# Nanobody design against a DUF448 domain-containing protein

The target is a DUF448 domain-containing protein from the Terrabacteria group. The binding site combines a helix (T75 to E85), a strand (E32 to I35 in the sequence below) and nearby loops.

Target sequence: MDEQKIIRKCTACSKELSRDKLIKITVNNQKEVEIMPDSKFFGRSAYICKDIDCIEKAFKKGRIFKILKIKQDETLKEKIRAVLEN

Starting nanobody (VHH): QVQLQESGGGLVQAGGSLRLSCAASGRTSSIYAIGWFRQAPGKEREFVATVIGKRGSAVYADFVKGRFTLSRDNAKNMVYLQMNSLKPEDTAVYYCGAEQNPYRVNSGDRDYYWGQGTQVTVSS

This is the structural model for those sequences.
Amino acid sequence: MDEQKIIRKCTACSKELSRDKLIKITVNNQKEVEIMPDSKFFGRSAYICKDIDCIEKAFKKGRIFKILKIKQDETLKEKIRAVLEN
Amino acid sequence: QVQLQESGGGLVQAGGSLRLSCAASGRTSSIYAIGWFRQAPGKEREFVATVIGKRGSAVYADFVKGRFTLSRDNAKNMVYLQMNSLKPEDTAVYYCGAEQNPYRVNSGDRDYYWGQGTQVTVSS
């Protein structure tokens, strides 16, 4: 398959994977957050493996909120976990 | 497009229990998350509990874990909040909120439908 591979680093485990194997979370300049955003939603991004252990690790001690520079949110982890159900 | 109606609020003594109900109507098939928020006088609306996704996973704010239980009846488009061991600091207007966008967080009221609220008052 002749696809361009864009490589990103998982914020939890530091593995470098093709972007299509990762969950992307982006915060814009209005502090709005999108999970798996399209290219028009621009801002600070973090990437997590599509794996429950990496999701749990990214949320330990509020790590993901510090990386994205956003306030704590009680629903973000569960919404990210829901990506695995699709 | 989605209408929400809360019920079950009232006056209760500390240590008591209340059960809040939220009835959803309209285009309910696309509701991704539905749950409860509260607002005390002079404070911002704050998250209490919600069910998220197809499996209906429940998420609770840290301050209410162990005392409140969220349940959902998808056939009736109902969400319930069983509140036990109520404290005076739980006094607030409780709002049912529904979100249809599975991929957004912290977007304010833009992605939420809200009910009118039901008053919960806990006396000492």

All structures and binding outcomes here come from computation, not experiment. Numbering is sequential along each chain. Mutations are always in the binder, and each variant is compared with the reference, the best design so far.

## Y32D and N101D

Y32 in CDR1 rests against target K79, which N101 in CDR3 only grazes. Making both aspartate leaves a weaker predicted binder, with no reliable pose. Acids near a lysine look attractive, but may not make up for the lost ring contact.

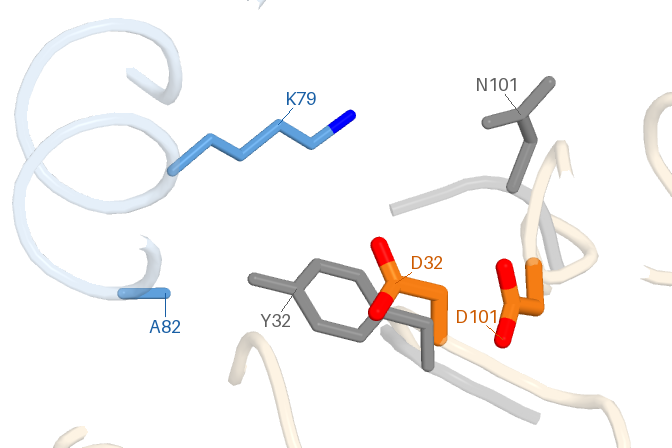
Y32D and N101D overlaid on the reference pose near target K79 and A82, with old side chains gray, new ones orange and target residues blue. Here and below, any dashes link polar atoms that lie close in one sampled model; the text counts only contacts that most of the models share.

## S57R, E99H, P102A and Y103V

S57 in CDR2 hydrogen-bonds to target E78. In CDR3, E99 forms a salt bridge with target K79, P102 brushes I35 and K79, and Y103 packs and pairs backbones with I35. The variant is expected to fall short of the reference. Its placement is uncertain, and losing the salt bridge or the aromatic ring could be responsible.

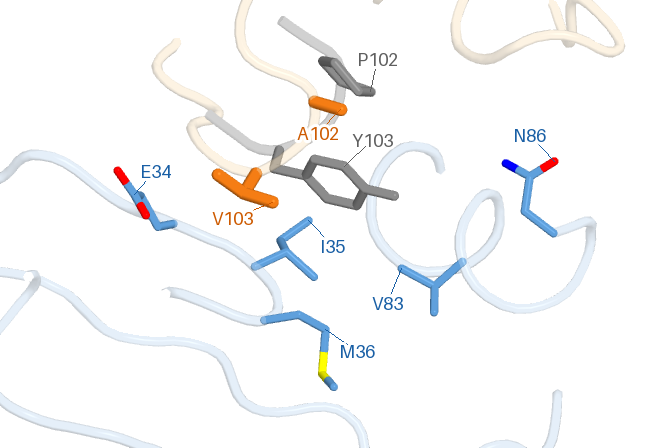
Y103V and P102A near target E34, I35 and V83.

## P102I, N106Q and D109E

In CDR3, P102 has only glancing contacts, N106 hydrogen-bonds to the backbone of target K31, and D109 has no steady partner. With these mutations, the reference is outperformed in the prediction, and the variant replaces it. I102 packs against target K79, while Q106 reaches V33, D73 and the K71 backbone. Longer side chains may fill the interface better, though their contributions cannot be separated.

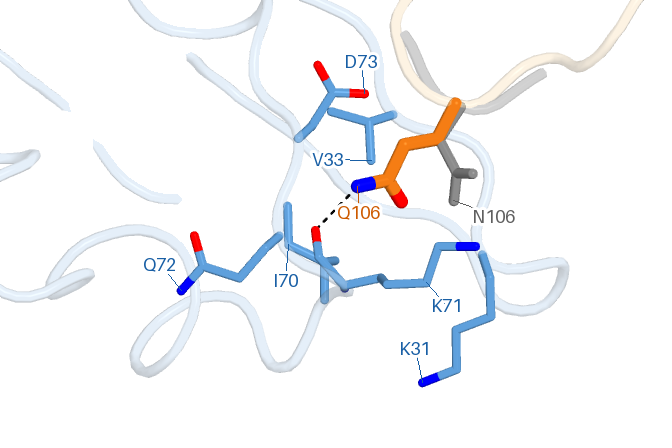
N106Q near target K31, V33, K71 and D73.

## V59L and V105T

V59 in CDR2 lies against target E74 and E78. V105 pairs backbones with target V33 and sits among V33, I35, D73 and L76. When both are mutated, contact with the target should weaken sharply. No dependable pose emerges. Threonine's hydroxyl may suit this largely nonpolar pocket poorly, or leucine may crowd the helix.

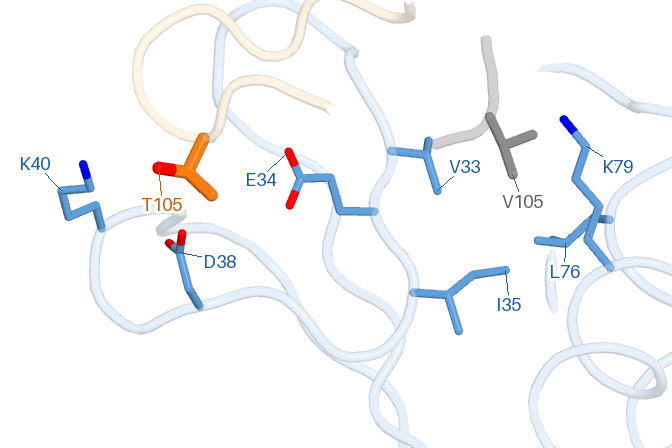
V105T overlaid on the reference pose near target V33, I35 and L76.

## T28I and Q106N

T28 in CDR1 makes no steady contact, while Q106 touches target V33, D73 and K71. With both changes, the binder is predicted to bind about equally well, so the reference stays. I28 finds no partner, and N106 returns to the target K31 backbone, suggesting that either amide can serve here.

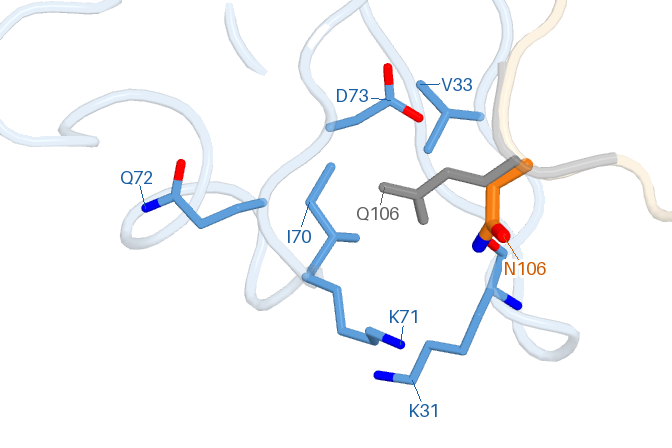
Q106N near target K31, V33, K71 and D73.

## I102P, Q106S and D111Y

I102 leans on target K79, Q106 reaches V33, D73 and K71, and D111 in CDR3 has no steady partner. Predicted binding after these mutations is far worse than the reference's. Serine may be too short to replace the amide, but without a trustworthy pose the cause remains open.

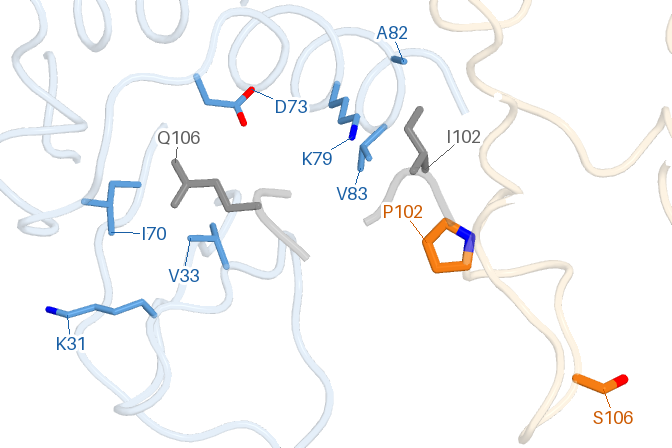
I102P and Q106S overlaid on the reference pose near target V33, D73 and K79.

## S57P, Y103N and R104S

S57 hydrogen-bonds to target E78, and Y103 covers I35 and V83. R104 forms a salt bridge with target E34 and a backbone hydrogen bond with K79. These mutations leave a weaker predicted binder that cannot be placed reliably. They remove a hydroxyl, a ring and a positive charge, any of which could matter.

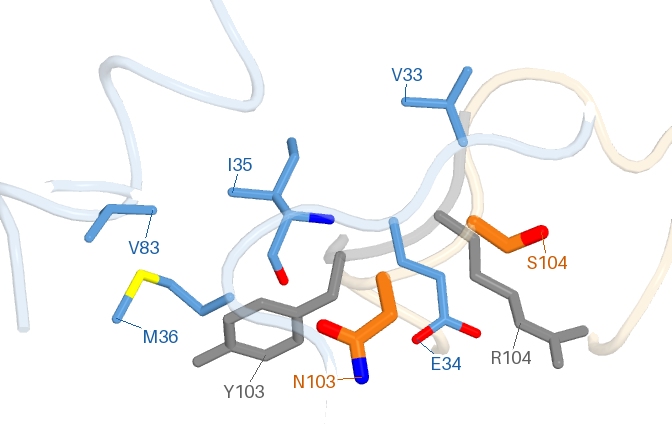
Y103N and R104S near target E34, I35 and V83.

## G53F and Y103I

G53 in CDR2 just reaches target A82, and Y103 lies on I35 and V83. The variant is expected to fall far short of the reference, and no convincing pose is found. Phenylalanine may not fit where glycine sits, and isoleucine may be a poor substitute for a flat ring.

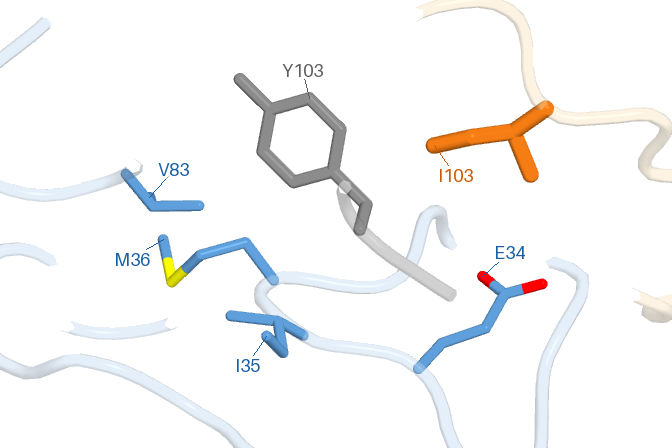
Y103I overlaid on the reference pose near target I35 and V83.

## I31L, S57R, E99D and Q106N

I31 in CDR1 has no steady contact. S57 bonds to target E78, E99 pairs with K79, and Q106 touches V33, D73 and K71. The variant outperforms the reference in the prediction and takes its place.

R57 lies along target E78 and R81 and forms a salt bridge with E85, which plausibly outweighs repulsion from R81. D99 keeps the bridge to target K79, L31 has no steady partner, and N106 makes only light contact. No single mutation can be credited.

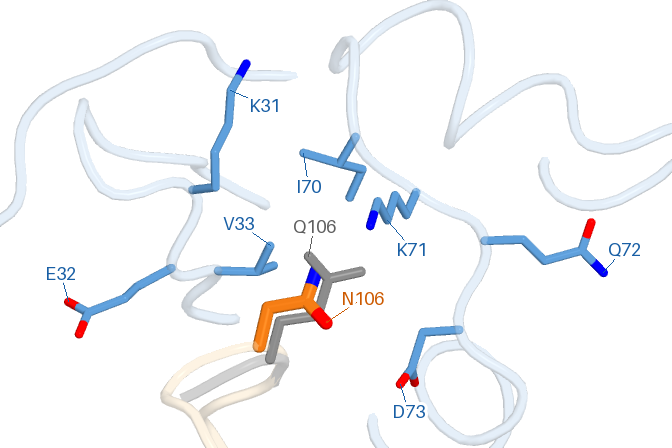
Q106N near target K31, E32, V33 and D73.

## N101R, Y103D, V105I and R110D

In CDR3, N101 makes a backbone hydrogen bond with target K79, Y103 engages I35 and V83, V105 sits among V33, D73 and L76, and R110 pairs with E32. When all four change, contact should weaken greatly. The pose is unresolved, but the new aspartates are likely to be repelled by the acidic target strand.

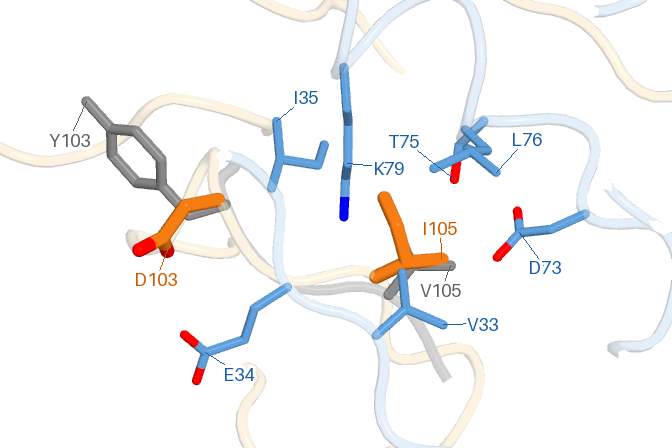
V105I and Y103D near target V33, E34, I35 and L76.

## R57Y and I102F

R57 spans target E78, R81 and E85, and I102 rests on A82 and V83. With aromatics at both positions, the binder is predicted to bind much worse and has no settled pose. Tyrosine cannot keep the salt bridge, and phenylalanine may be too bulky against the helix.

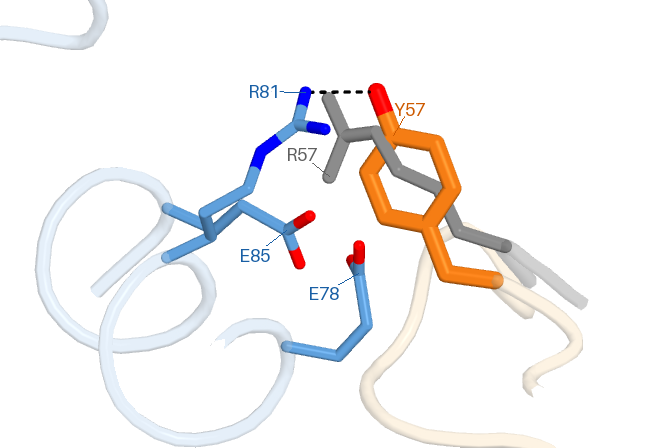
R57Y near target E78, R81 and E85.

## E109D

E109 has no steady contact with the target. Predicted binding after the return to aspartate is better, making this the reference. D109 has no partner either, and R104 loses its salt bridge to target E34, so the contacts do not explain the gain.

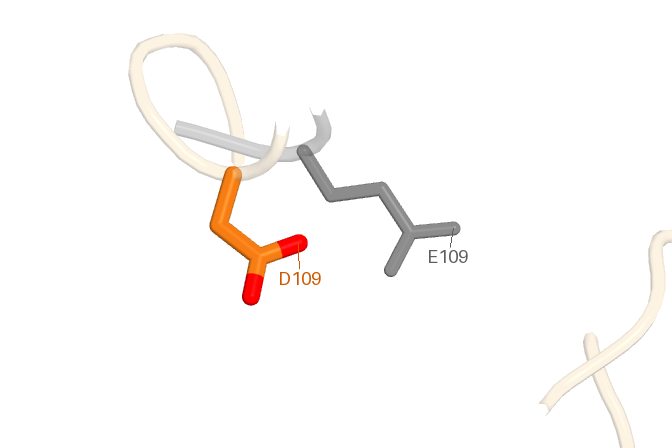
E109D, with no target residue close enough to draw.

## T28I and Q100K

Neither T28 nor Q100 in CDR3 steadily touches the target. The pair of mutations gives a stronger predicted binder and is carried forward. Both new residues remain without partners, but R104 regains its bridge to target E34 while N101 loses its bond to K79. The effect may be indirect, through loop shape or overall charge.

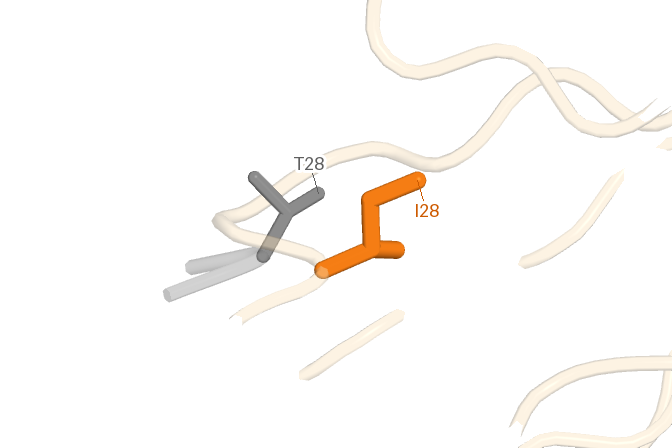
T28I, with no target residue close enough to draw.

## D99V

D99 forms the salt bridge with target K79. Given valine here, the variant is expected to fall far below the reference. No reliable pose remains after this single change, suggesting that an acid opposite the lysine anchors the interface.

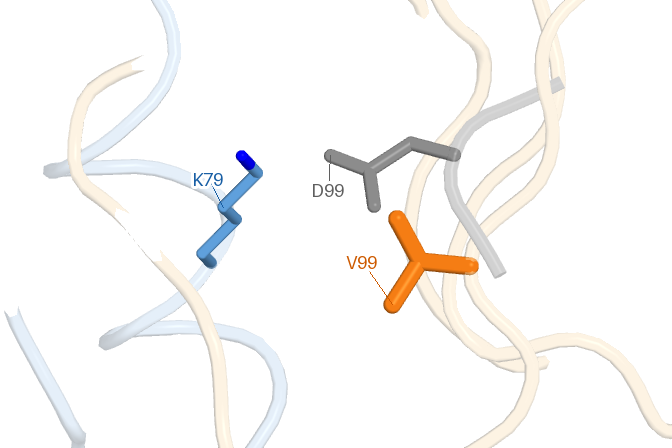
D99V near target K79.

## K54W, D99N and I102W

K54 in CDR2 grazes target N86, D99 pairs with K79, and I102 contacts A82 and V83. With these mutations, the reference is predicted to remain the better binder by far. The variant has no credible pose. Asparagine keeps aspartate's shape without its charge, which fits a need for the salt bridge, though either tryptophan could also interfere.

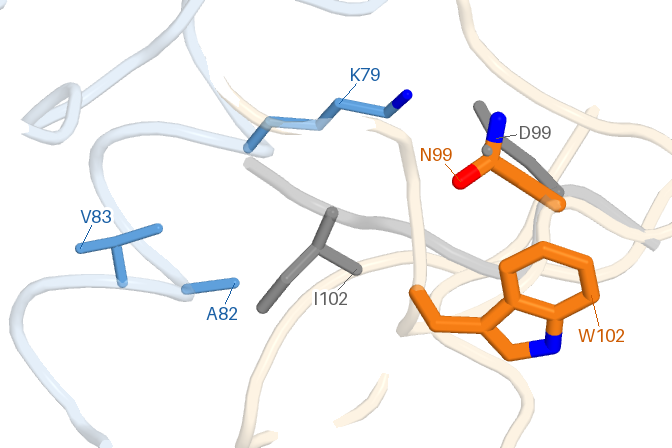
I102W and D99N overlaid on the reference pose near target K79, A82 and V83.

## Y32N and I102P

Y32 by now has no steady contact, and I102 rests on target A82 and V83. When both are mutated, contact should strengthen, and the variant becomes the reference.

N32 has no partner and P102 only skims target K79, but L31 now packs against A82 and N86. R104 gains a salt bridge with target E32 as R110 loses its own, and the I52 contact with target T75 and the N106 bond to K31 disappear. The smaller residues may let CDR1 settle onto the helix.

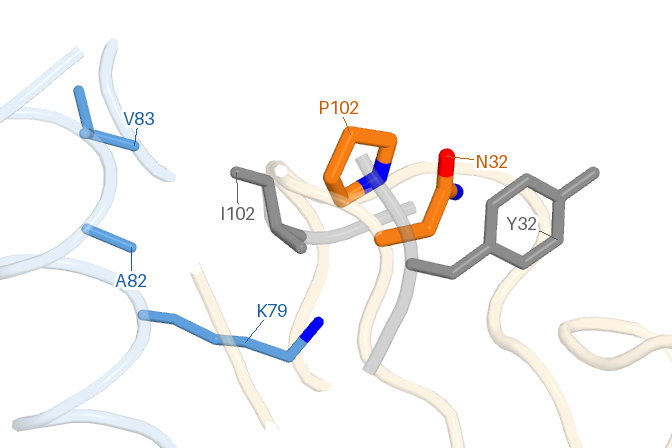
I102P and Y32N near target K79, A82 and V83.

## L31I, R57S and D99E

L31 contacts target A82 and N86, R57 spans E78, R81 and E85, and D99 pairs with K79. With all three reverted, the binder is predicted to bind far worse. E99 keeps its salt bridge, but I31 loses contact, S57 hardly reaches target E78, and Y103 leaves V83. A weaker hold on the helix is the likely cause, despite new contacts from I52 and K54.

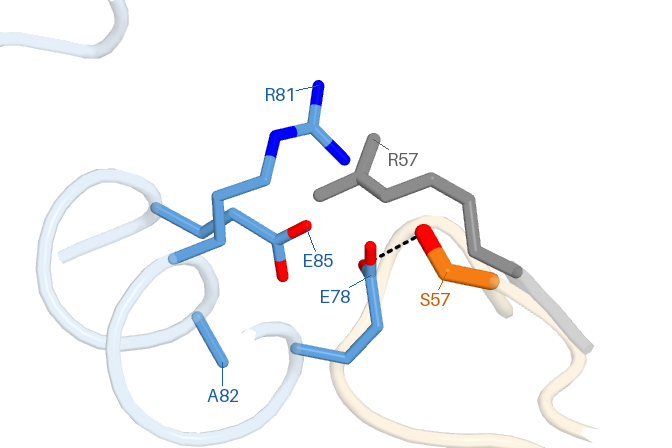
R57S near target E78, R81 and E85.

## V105I

V105 pairs backbones with target V33 and packs against V33, D73, L76 and K79. Predicted binding with isoleucine is on par with the reference, which stays. I105 keeps all these contacts except target K79, so the pocket seems to accept an extra carbon without benefit.

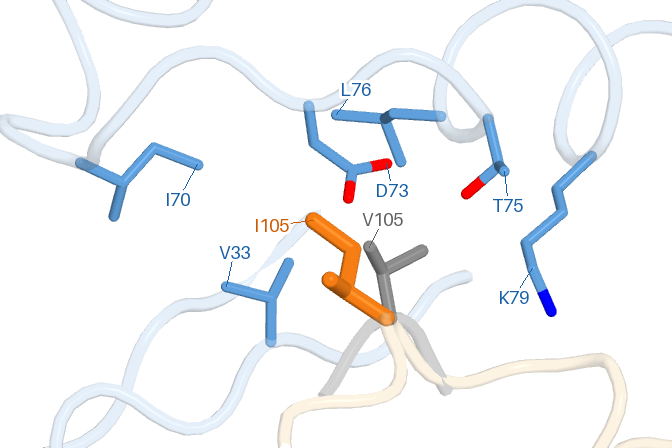
V105I near target V33, D73, L76 and K79.

## The final design and what the target wants

The best design is the Y32N and I102P variant. It differs from the start by T28I, I31L, Y32N, S57R, E99D and Q100K, and is predicted to bind far better, with a confidently modelled interface.

Final sequence: QVQLQESGGGLVQAGGSLRLSCAASGRISSLNAIGWFRQAPGKEREFVATVIGKRGRAVYADFVKGRFTLSRDNAKNMVYLQMNSLKPEDTAVYYCGADKNPYRVNSGDRDYYWGQGTQVTVSS

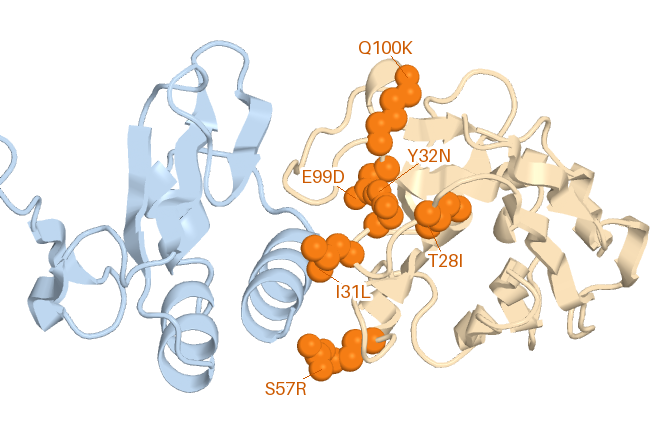
The final complex, with the target pale blue, the binder pale orange and side chains that differ from the start as orange spheres.

Along the target helix, the predictions favor an acid at binder position 99 facing K79, and arginines at 55 and 57 reaching E85. Nonpolar L31, F47, I52 and V59 supply the packing around these pairs.

Along the target strand, they favor CDR3 backbone pairing with V33 and I35. The preferred side chains are tyrosine at 103 against target V83, arginine at 104 facing E32 and E34, valine or isoleucine at 105, and an amide at 106.

The clearest thing to avoid is losing the acid at 99. Variants that replace Y103, put aromatics at 102, add threonine at 105 or bring acids near the target's acidic strand also fare poorly in the predictions, although each of those changes comes with other mutations.